# Side-chain substitutions in a minibinder against a Colletotrichum Ecp2 domain

A tryptophan, set in a loop next to an aspartate, is the landmark of the site examined here. The target is an Ecp2 effector protein domain-containing protein from Colletotrichum, possibly represented by a single domain, and the binder is a 72-residue helical miniprotein. All structures and binding outcomes are computed, and none has been checked by experiment.

Target sequence: MKFSNTLQAFTLAIAGLAQALPDGWYEGTTLSNGTVEAKPLGASDSKLFTIVPSPDWENSVSERLGRRSTSCWGSALDRAGTDAAVSAWKNKVGPTGAYALRSGSNPKAIWFIRRGAKVYYCINAPNSSGSLDLIDINHALKQMDTACPRYTAGNFRWDGSVEIFGKAAENVPICRG

Starting binder sequence: DLLRDLRRLLELIAGGAPSPEIPELARRVFGAERAEVVVEAADAHRVRTQRAYRQEAYAQGIDPDEYRRRQQ

Folding the sequences together gives this model.
Amino acid sequence: MKFSNTLQAFTLAIAGLAQALPDGWYEGTTLSNGTVEAKPLGASDSKLFTIVPSPDWENSVSERLGRRSTSCWGSALDRAGTDAAVSAWKNKVGPTGAYALRSGSNPKAIWFIRRGAKVYYCINAPNSSGSLDLIDINHALKQMDTACPRYTAGNFRWDGSVEIFGKAAENVPICRG
Amino acid sequence: DLLRDLRRLLELIAGGAPSPEIPELARRVFGAERAEVVVEAADAHRVRTQRAYRQEAYAQGIDPDEYRRRQQ
Repeated sequence: MKFSNTLQAFTLAIAGLAQALPDGWYEGTTLSNGTVEAKPLGASDSKLFTIVPSPDWENSVSERLGRRSTSCWGSALDRAGTDAAVSAWKNKVGPTGAYALRSGSNPKAIWFIRRGAKVYYCINAPNSSGSLDLIDINHALKQMDTACPRYTAGNFRWDGSVEIFGKAAENVPICRG
Repeated sequence: DLLRDLRRLLELIAGGAPSPEIPELARRVFGAERAEVVVEAADAHRVRTQRAYRQEAYAQGIDPDEYRRRQQ
């Protein structure tokens, strides 16, 4: 009986579903071809993985305009996951503190994943710095909620700055420069 | 000349956005050994300037982008 072959194929399908990213904090850099190299925050480079652009997300046309503060990407996000990831960010910066971030040779982002929803802070240029506090987070979220449908992917960019705060599905490249 | 390069460098820094010209100008004006420190200092100044505009705008209940435009 060849049930073992059927069982192995079923196991591979389950393993494919297990490719969803675990909840938690991540860091990543965006290469010139749009691919994001990412790992759990603070992990060794042996934990690096990639997030590769797909044709569907190429419809992030509003990022190409360059003048707008808010871009809407349209993808629906898990609501509880989004709220939890926002809360994680607010806890990370604290009520009176700030989160500092500096990019290297490539744009750099830090993000939190919950239930497939990613909330991120991006330094969208090489060799640059930024600082994110609670008022910044609240402002960026208000701008996105005003311009875009609630609980959909999108981001806010401060004019004249390289800083972006945004929401995306876990498998979507961000911080593209 | 060196004065022109320095003025261009300061102009780019005041503009607030990164530019590939900034590291090159820093190297020409201050030398290769000091360029990284100058670039980091310029970036820190840009960040502080951006923080100042945002904090002032938030305190006034004004959109930071609108506040920044009015100050120019």

The tryptophan is target W158. Its loop continues through D159 to V162, and nearby lie a helix bearing I135, D136 and H139 and a serine-rich stretch around S129. The binder presents mainly helices 3 and 4 to this surface. Each variant is built on, and compared with, the current lead, which is initially the starting design.

## The target's D136 and D159 patches

The E40A/Y58F variant is predicted to lose much of the lead's affinity. Both positions are in binder helix 3. E40 only grazes target R102, whereas Y58 lies against target I135, D136 and H139 and hydrogen bonds to D136 and W158. The variant cannot be placed reliably on the target, and this pair alone does not show which substitution is responsible.

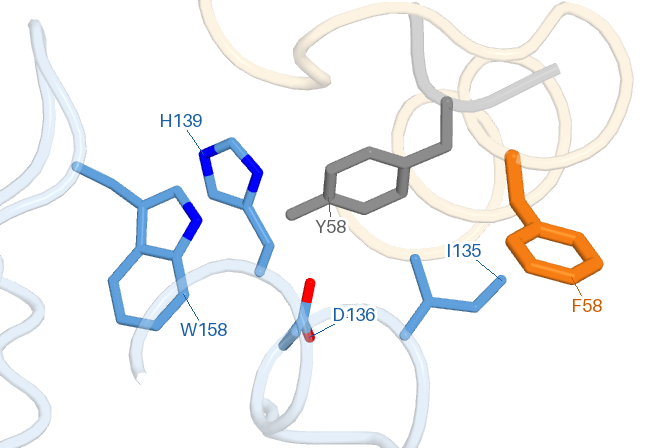
Y58F beside target I135, D136, H139 and W158, with the old side chain in gray, the new one in orange and target residues in blue. Here and below, any dashes link polar atoms that lie close in one sampled model; the text follows the consensus of the predictions, so the two can differ.

Y58F by itself, assessed against the target, gives a large loss in predicted affinity. Phenylalanine keeps the ring but lacks the hydroxyl, and again no dependable binding mode emerges. The hydrogen bonds to target D136 and W158 therefore appear essential, and E40A is not needed to explain the previous result.

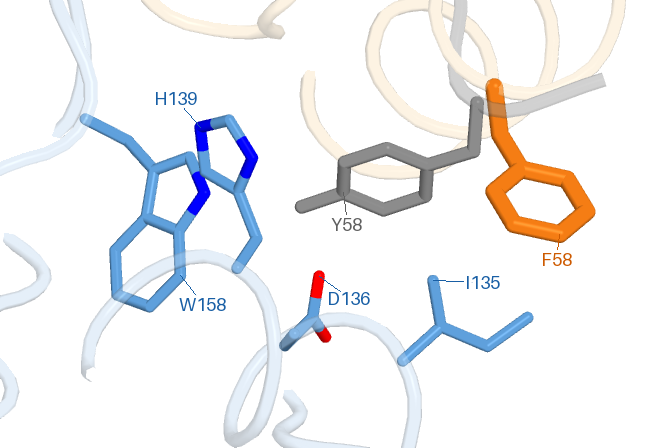
Y58F, laid onto the earlier design's pose, with target I135, D136, H139 and W158.

The R68L variant probably binds about as strongly as the lead. In binder helix 4, R68 forms a salt bridge with target D159, and leucine simply rests against the same residue. The ion pair seems dispensable, perhaps because water competes for both charges. The substitution is not retained.

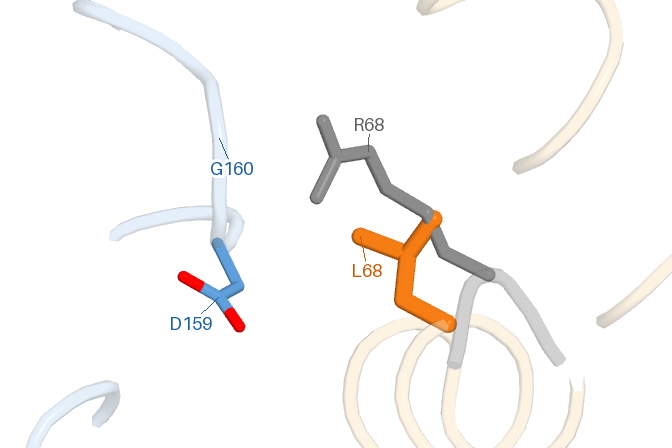
R68L with target D159 and G160.

R51N appears, in the model, to hurt binding severely. From helix 3, binder R51 hydrogen bonds to the backbone of target S131 and forms salt bridges with D133 and D136. Asparagine is polar but short and uncharged, so it probably can neither span these partners nor offset their negative charge. The variant's position on the target is uncertain.

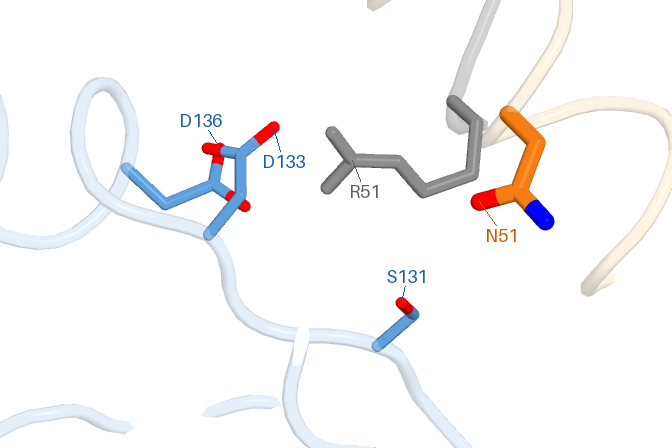
R51N with target S131, D133 and D136.

Swapping in Y58T is expected to leave a much weaker binder, and it yields no trustworthy complex. Threonine offers a hydroxyl, but holds it close to the backbone. Tyrosine's ring presumably serves both to cover target I135 and H139 and to carry the hydroxyl out to D136 and W158.

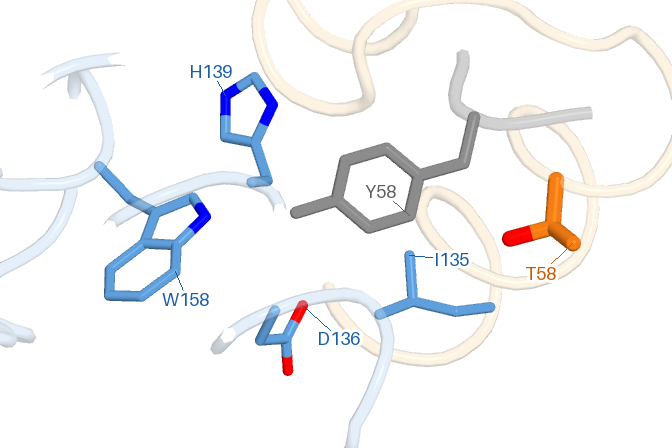
Y58T with target I135, D136, H139 and W158.

For R54A with Y58A, the computed verdict is a large loss. Binder R54, a helical turn from Y58, forms salt bridges with target D136 and E163 and lies along W158. Alanines strip away both charge pairing and surface coverage, and no convincing arrangement remains. Since changing Y58 is already damaging on its own, the cost of R54A cannot be separated out.

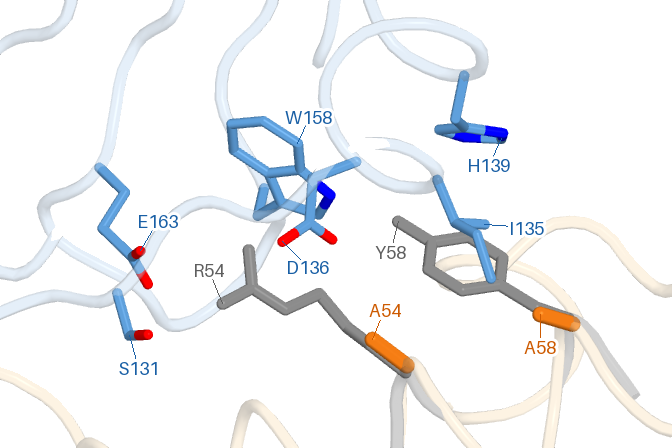
R54A and Y58A, laid onto the earlier design's pose, with target S131, I135, D136, H139, W158 and E163.

Variant Y58H shows a loss in predicted affinity, though a less severe one than the preceding changes at this position. Histidine is aromatic and can hydrogen bond, which may partly imitate tyrosine, but it has less reach toward target D136 and W158. This reading is tentative, because the variant also lacks a well-defined binding mode.

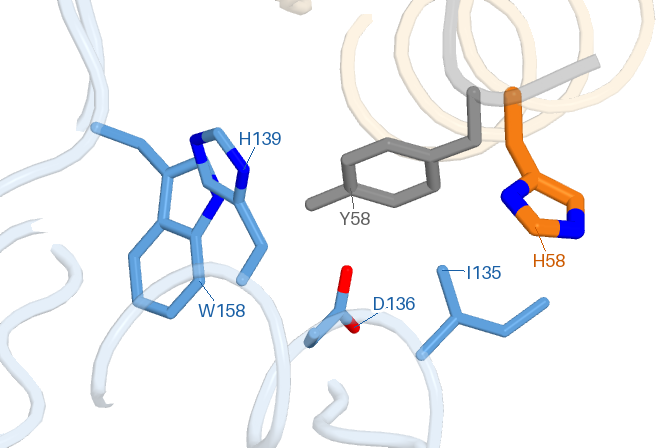
Y58H with target I135, D136, H139 and W158.

## The target's W158 loop and its surroundings

The Q50K/R68Y variant probably binds far less strongly. In the lead, Q50 of helix 3 hydrogen bonds to the backbone of target G160 and sits against S161, while binder R68 pairs with D159. Lysine exchanges a neutral amide for a charged amine, tyrosine adds a rigid ring, and the complex becomes uncertain. The tolerance of R68L casts suspicion on Q50K, but tyrosine may not fit where leucine does.

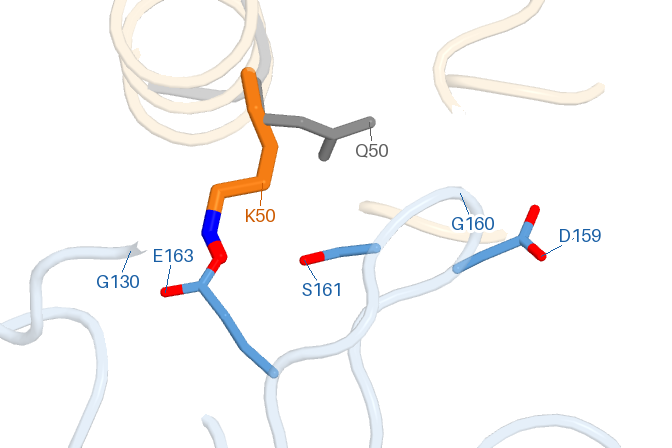
Q50K with target G130, D159, G160, S161 and E163.

R51H together with Y58N seems to be very harmful to predicted binding. Both new side chains are polar but shorter than those they replace, and both original residues engage target D136. With no reliable placement, the new contacts are unknown. The result agrees with the earlier sensitivity of both positions without apportioning the loss.

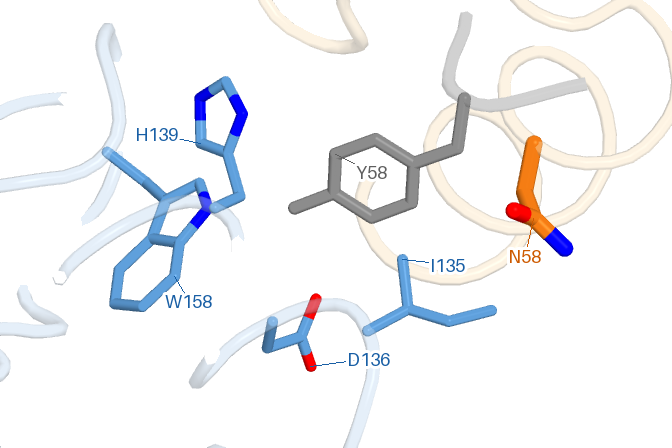
Y58N with target I135, D136, H139 and W158.

Introducing D63H and D65E is expected to weaken the binder greatly. Binder D63, in the loop before helix 4, only brushes target H139. D65, within that helix, hydrogen bonds to target S69 and the backbone of D159, and also lies against D159. Glutamate keeps a negative charge near that aspartate and may be too long for these bonds. However, the variant has no credible docked structure, and D63H could contribute as well.

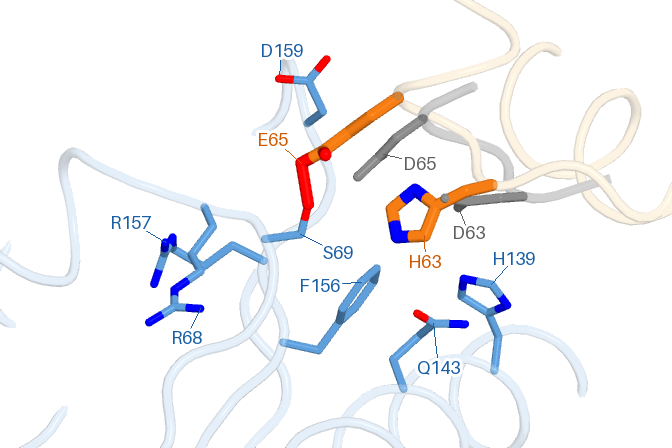
D63H and D65E with the target's R68, S69, H139, Q143, F156, R157 and D159.

For A17D with D43S, the predicted verdict is a large loss. Binder A17, in a loop, makes only glancing contact with target G160. D43 of helix 3 forms a salt bridge with target R102, nestles against S128 and S129, and hydrogen bonds to the side chain and backbone of S129. Serine cannot supply the charge, which is a plausible cause, although the added aspartate at 17 may also be unwelcome. The binding mode is left unresolved.

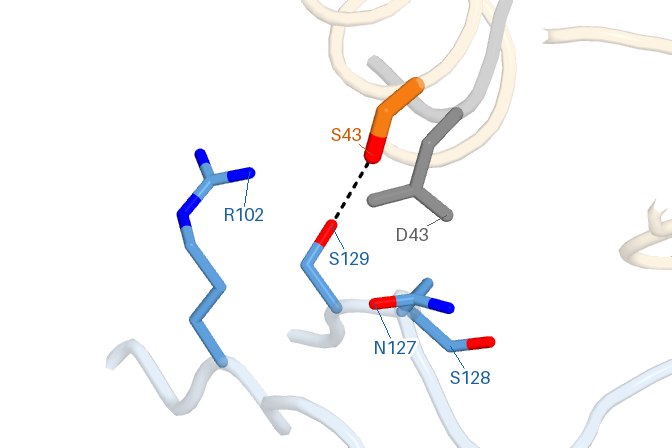
D43S with target R102, N127, S128 and S129.

Variant D65N gives a large gain in predicted affinity. Asparagine preserves the contacts with target S69 and D159 and adds a hydrogen bond to the backbone of R157. Nearby, binder P64 now meets target W158, and binder R68 settles against D159. The likely explanation is that the amide keeps aspartate's shape, supplies a hydrogen-bond donor and removes repulsion from D159. This variant becomes the current lead.

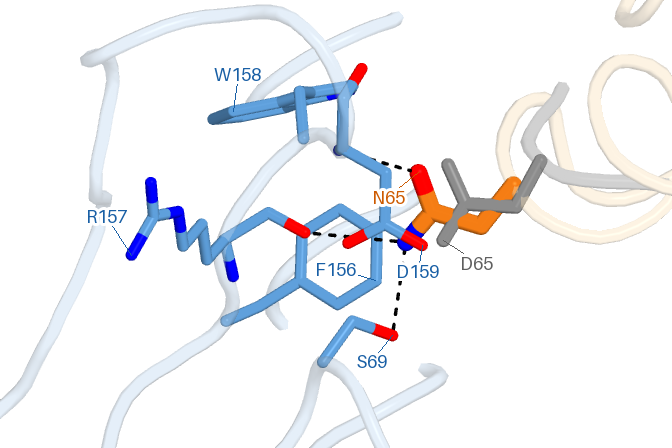
D65N with target S69, F156, R157, W158 and D159.

The R48A variant probably binds as strongly as this new lead. Although position 48 is in helix 3, neither arginine nor alanine there makes lasting contact with the target, consistent with the neutral result. The lead is unchanged.

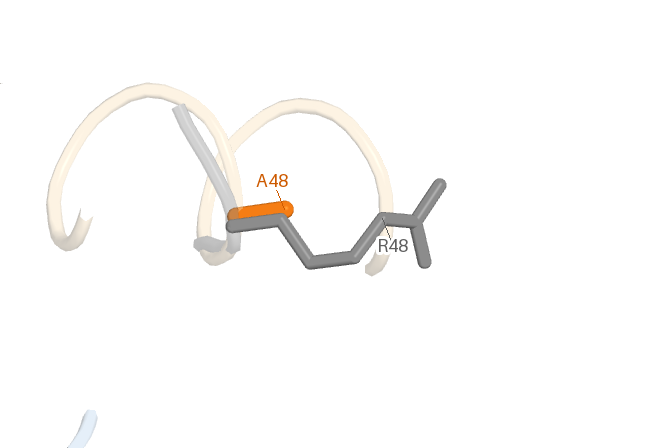
R48A, with no target residue close enough to be drawn.

## The binder loop facing target V162

G16D with P18Y seems to help binding in the model. Position 16 of the binder only skims target G160, whether as glycine or aspartate. P18 touches target V162, whereas Y18 contacts both A125 and V162 and forms a main-chain hydrogen bond with the backbone of G160. Tyrosine offers a broader nonpolar surface and, unlike proline, has a backbone NH. The contacts point to P18Y, but neither substitution is tested alone. Both join D65N in the current lead.

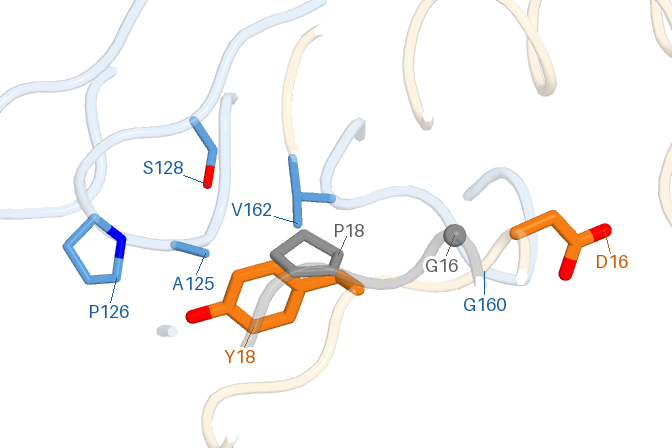
G16D and P18Y with target A125, P126, S128, G160 and V162.

Swapping in Y18K is predicted to leave a weaker binder. Lysine still touches target V162 but loses the contact with A125 and the backbone bond to G160. Because lysine also has a backbone NH, merely avoiding proline seems insufficient. The ring may be what seats the loop in position for that bond, and Y18 is kept.

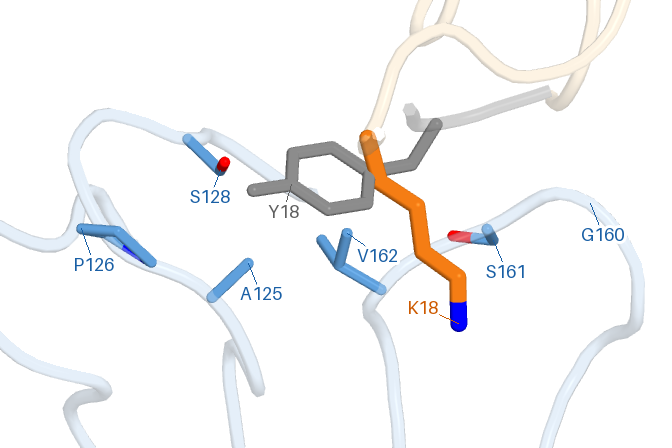
Y18K with target A125, P126, S128, G160, S161 and V162.

## Positions in binder helices 1 and 3

For R4A, the computed verdict is neutral. This helix 1 position has no persistent contact with the target before or after the substitution, so its charge appears to matter little. The substitution is not carried forward.

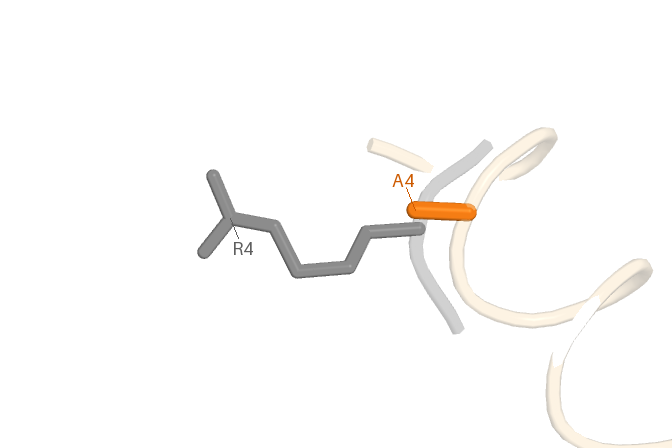
R4A, with no target residue close enough to be drawn.

Variant H45L/R48A gives a gain in predicted affinity. Neither helix 3 position engages the target steadily in either form, so direct contacts do not explain the result. Elsewhere on the helix, binder Q50 regains the hydrogen bond to the target G160 backbone seen in the starting design and adds one to S161. Leucine and alanine both favor helices and might steady this segment. R48A was neutral on an earlier lead, which suggests H45L or the combination, but H45L is not tested alone. Both substitutions are retained.

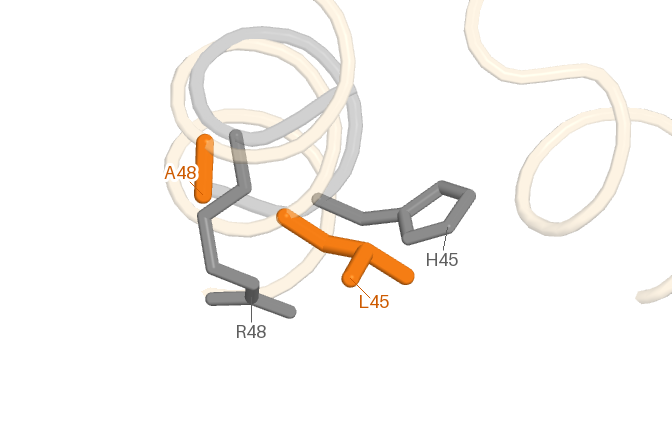
H45L and R48A, with no target residue close enough to be drawn.

## The assembled interface

This last variant is the best design overall, carrying G16D, P18Y, H45L, R48A and D65N. Its interface is modelled with confidence, and it is predicted to bind far better than the starting design.

Final binder sequence: DLLRDLRRLLELIAGDAYSPEIPELARRVFGAERAEVVVEAADALRVATQRAYRQEAYAQGIDPNEYRRRQQ

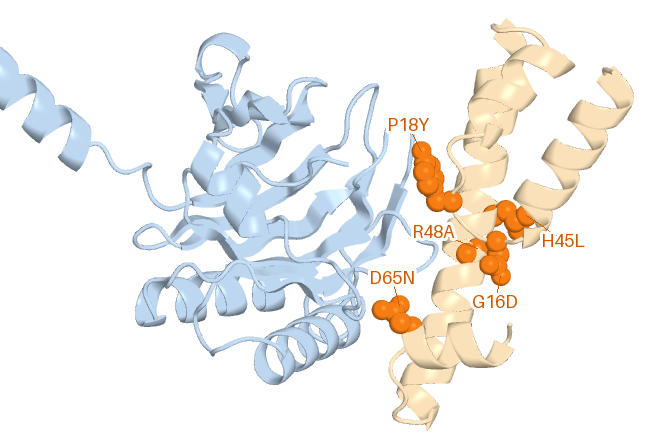
The final complex, with the target in pale blue, the binder in pale orange and side chains that differ from the start as orange spheres.

The predictions favor a binder whose helix 3 meets the acidic patch around target D136 with long side chains. Position 58 needs tyrosine, apparently for both ring and hydroxyl, and position 51 favors arginine reaching D133 and D136. Binder R54 against target D136, E163 and W158, D43 against R102 and S129, and Q50 against G160 and S161 are also worth preserving, although each was changed only alongside another residue.

Along the W158 loop, the predictions favor a neutral amide at binder position 65 and tyrosine at 18, where it covers target A125 and V162. Position 68 tolerates leucine, and positions 4 and 48 tolerate alanine. Helix-friendly residues at 45 and 48 may help indirectly. The choices to avoid are an acidic residue at 65 beside target D159, lysine at 18, a shorter, uncharged residue at 51, and any replacement of Y58, even by phenylalanine.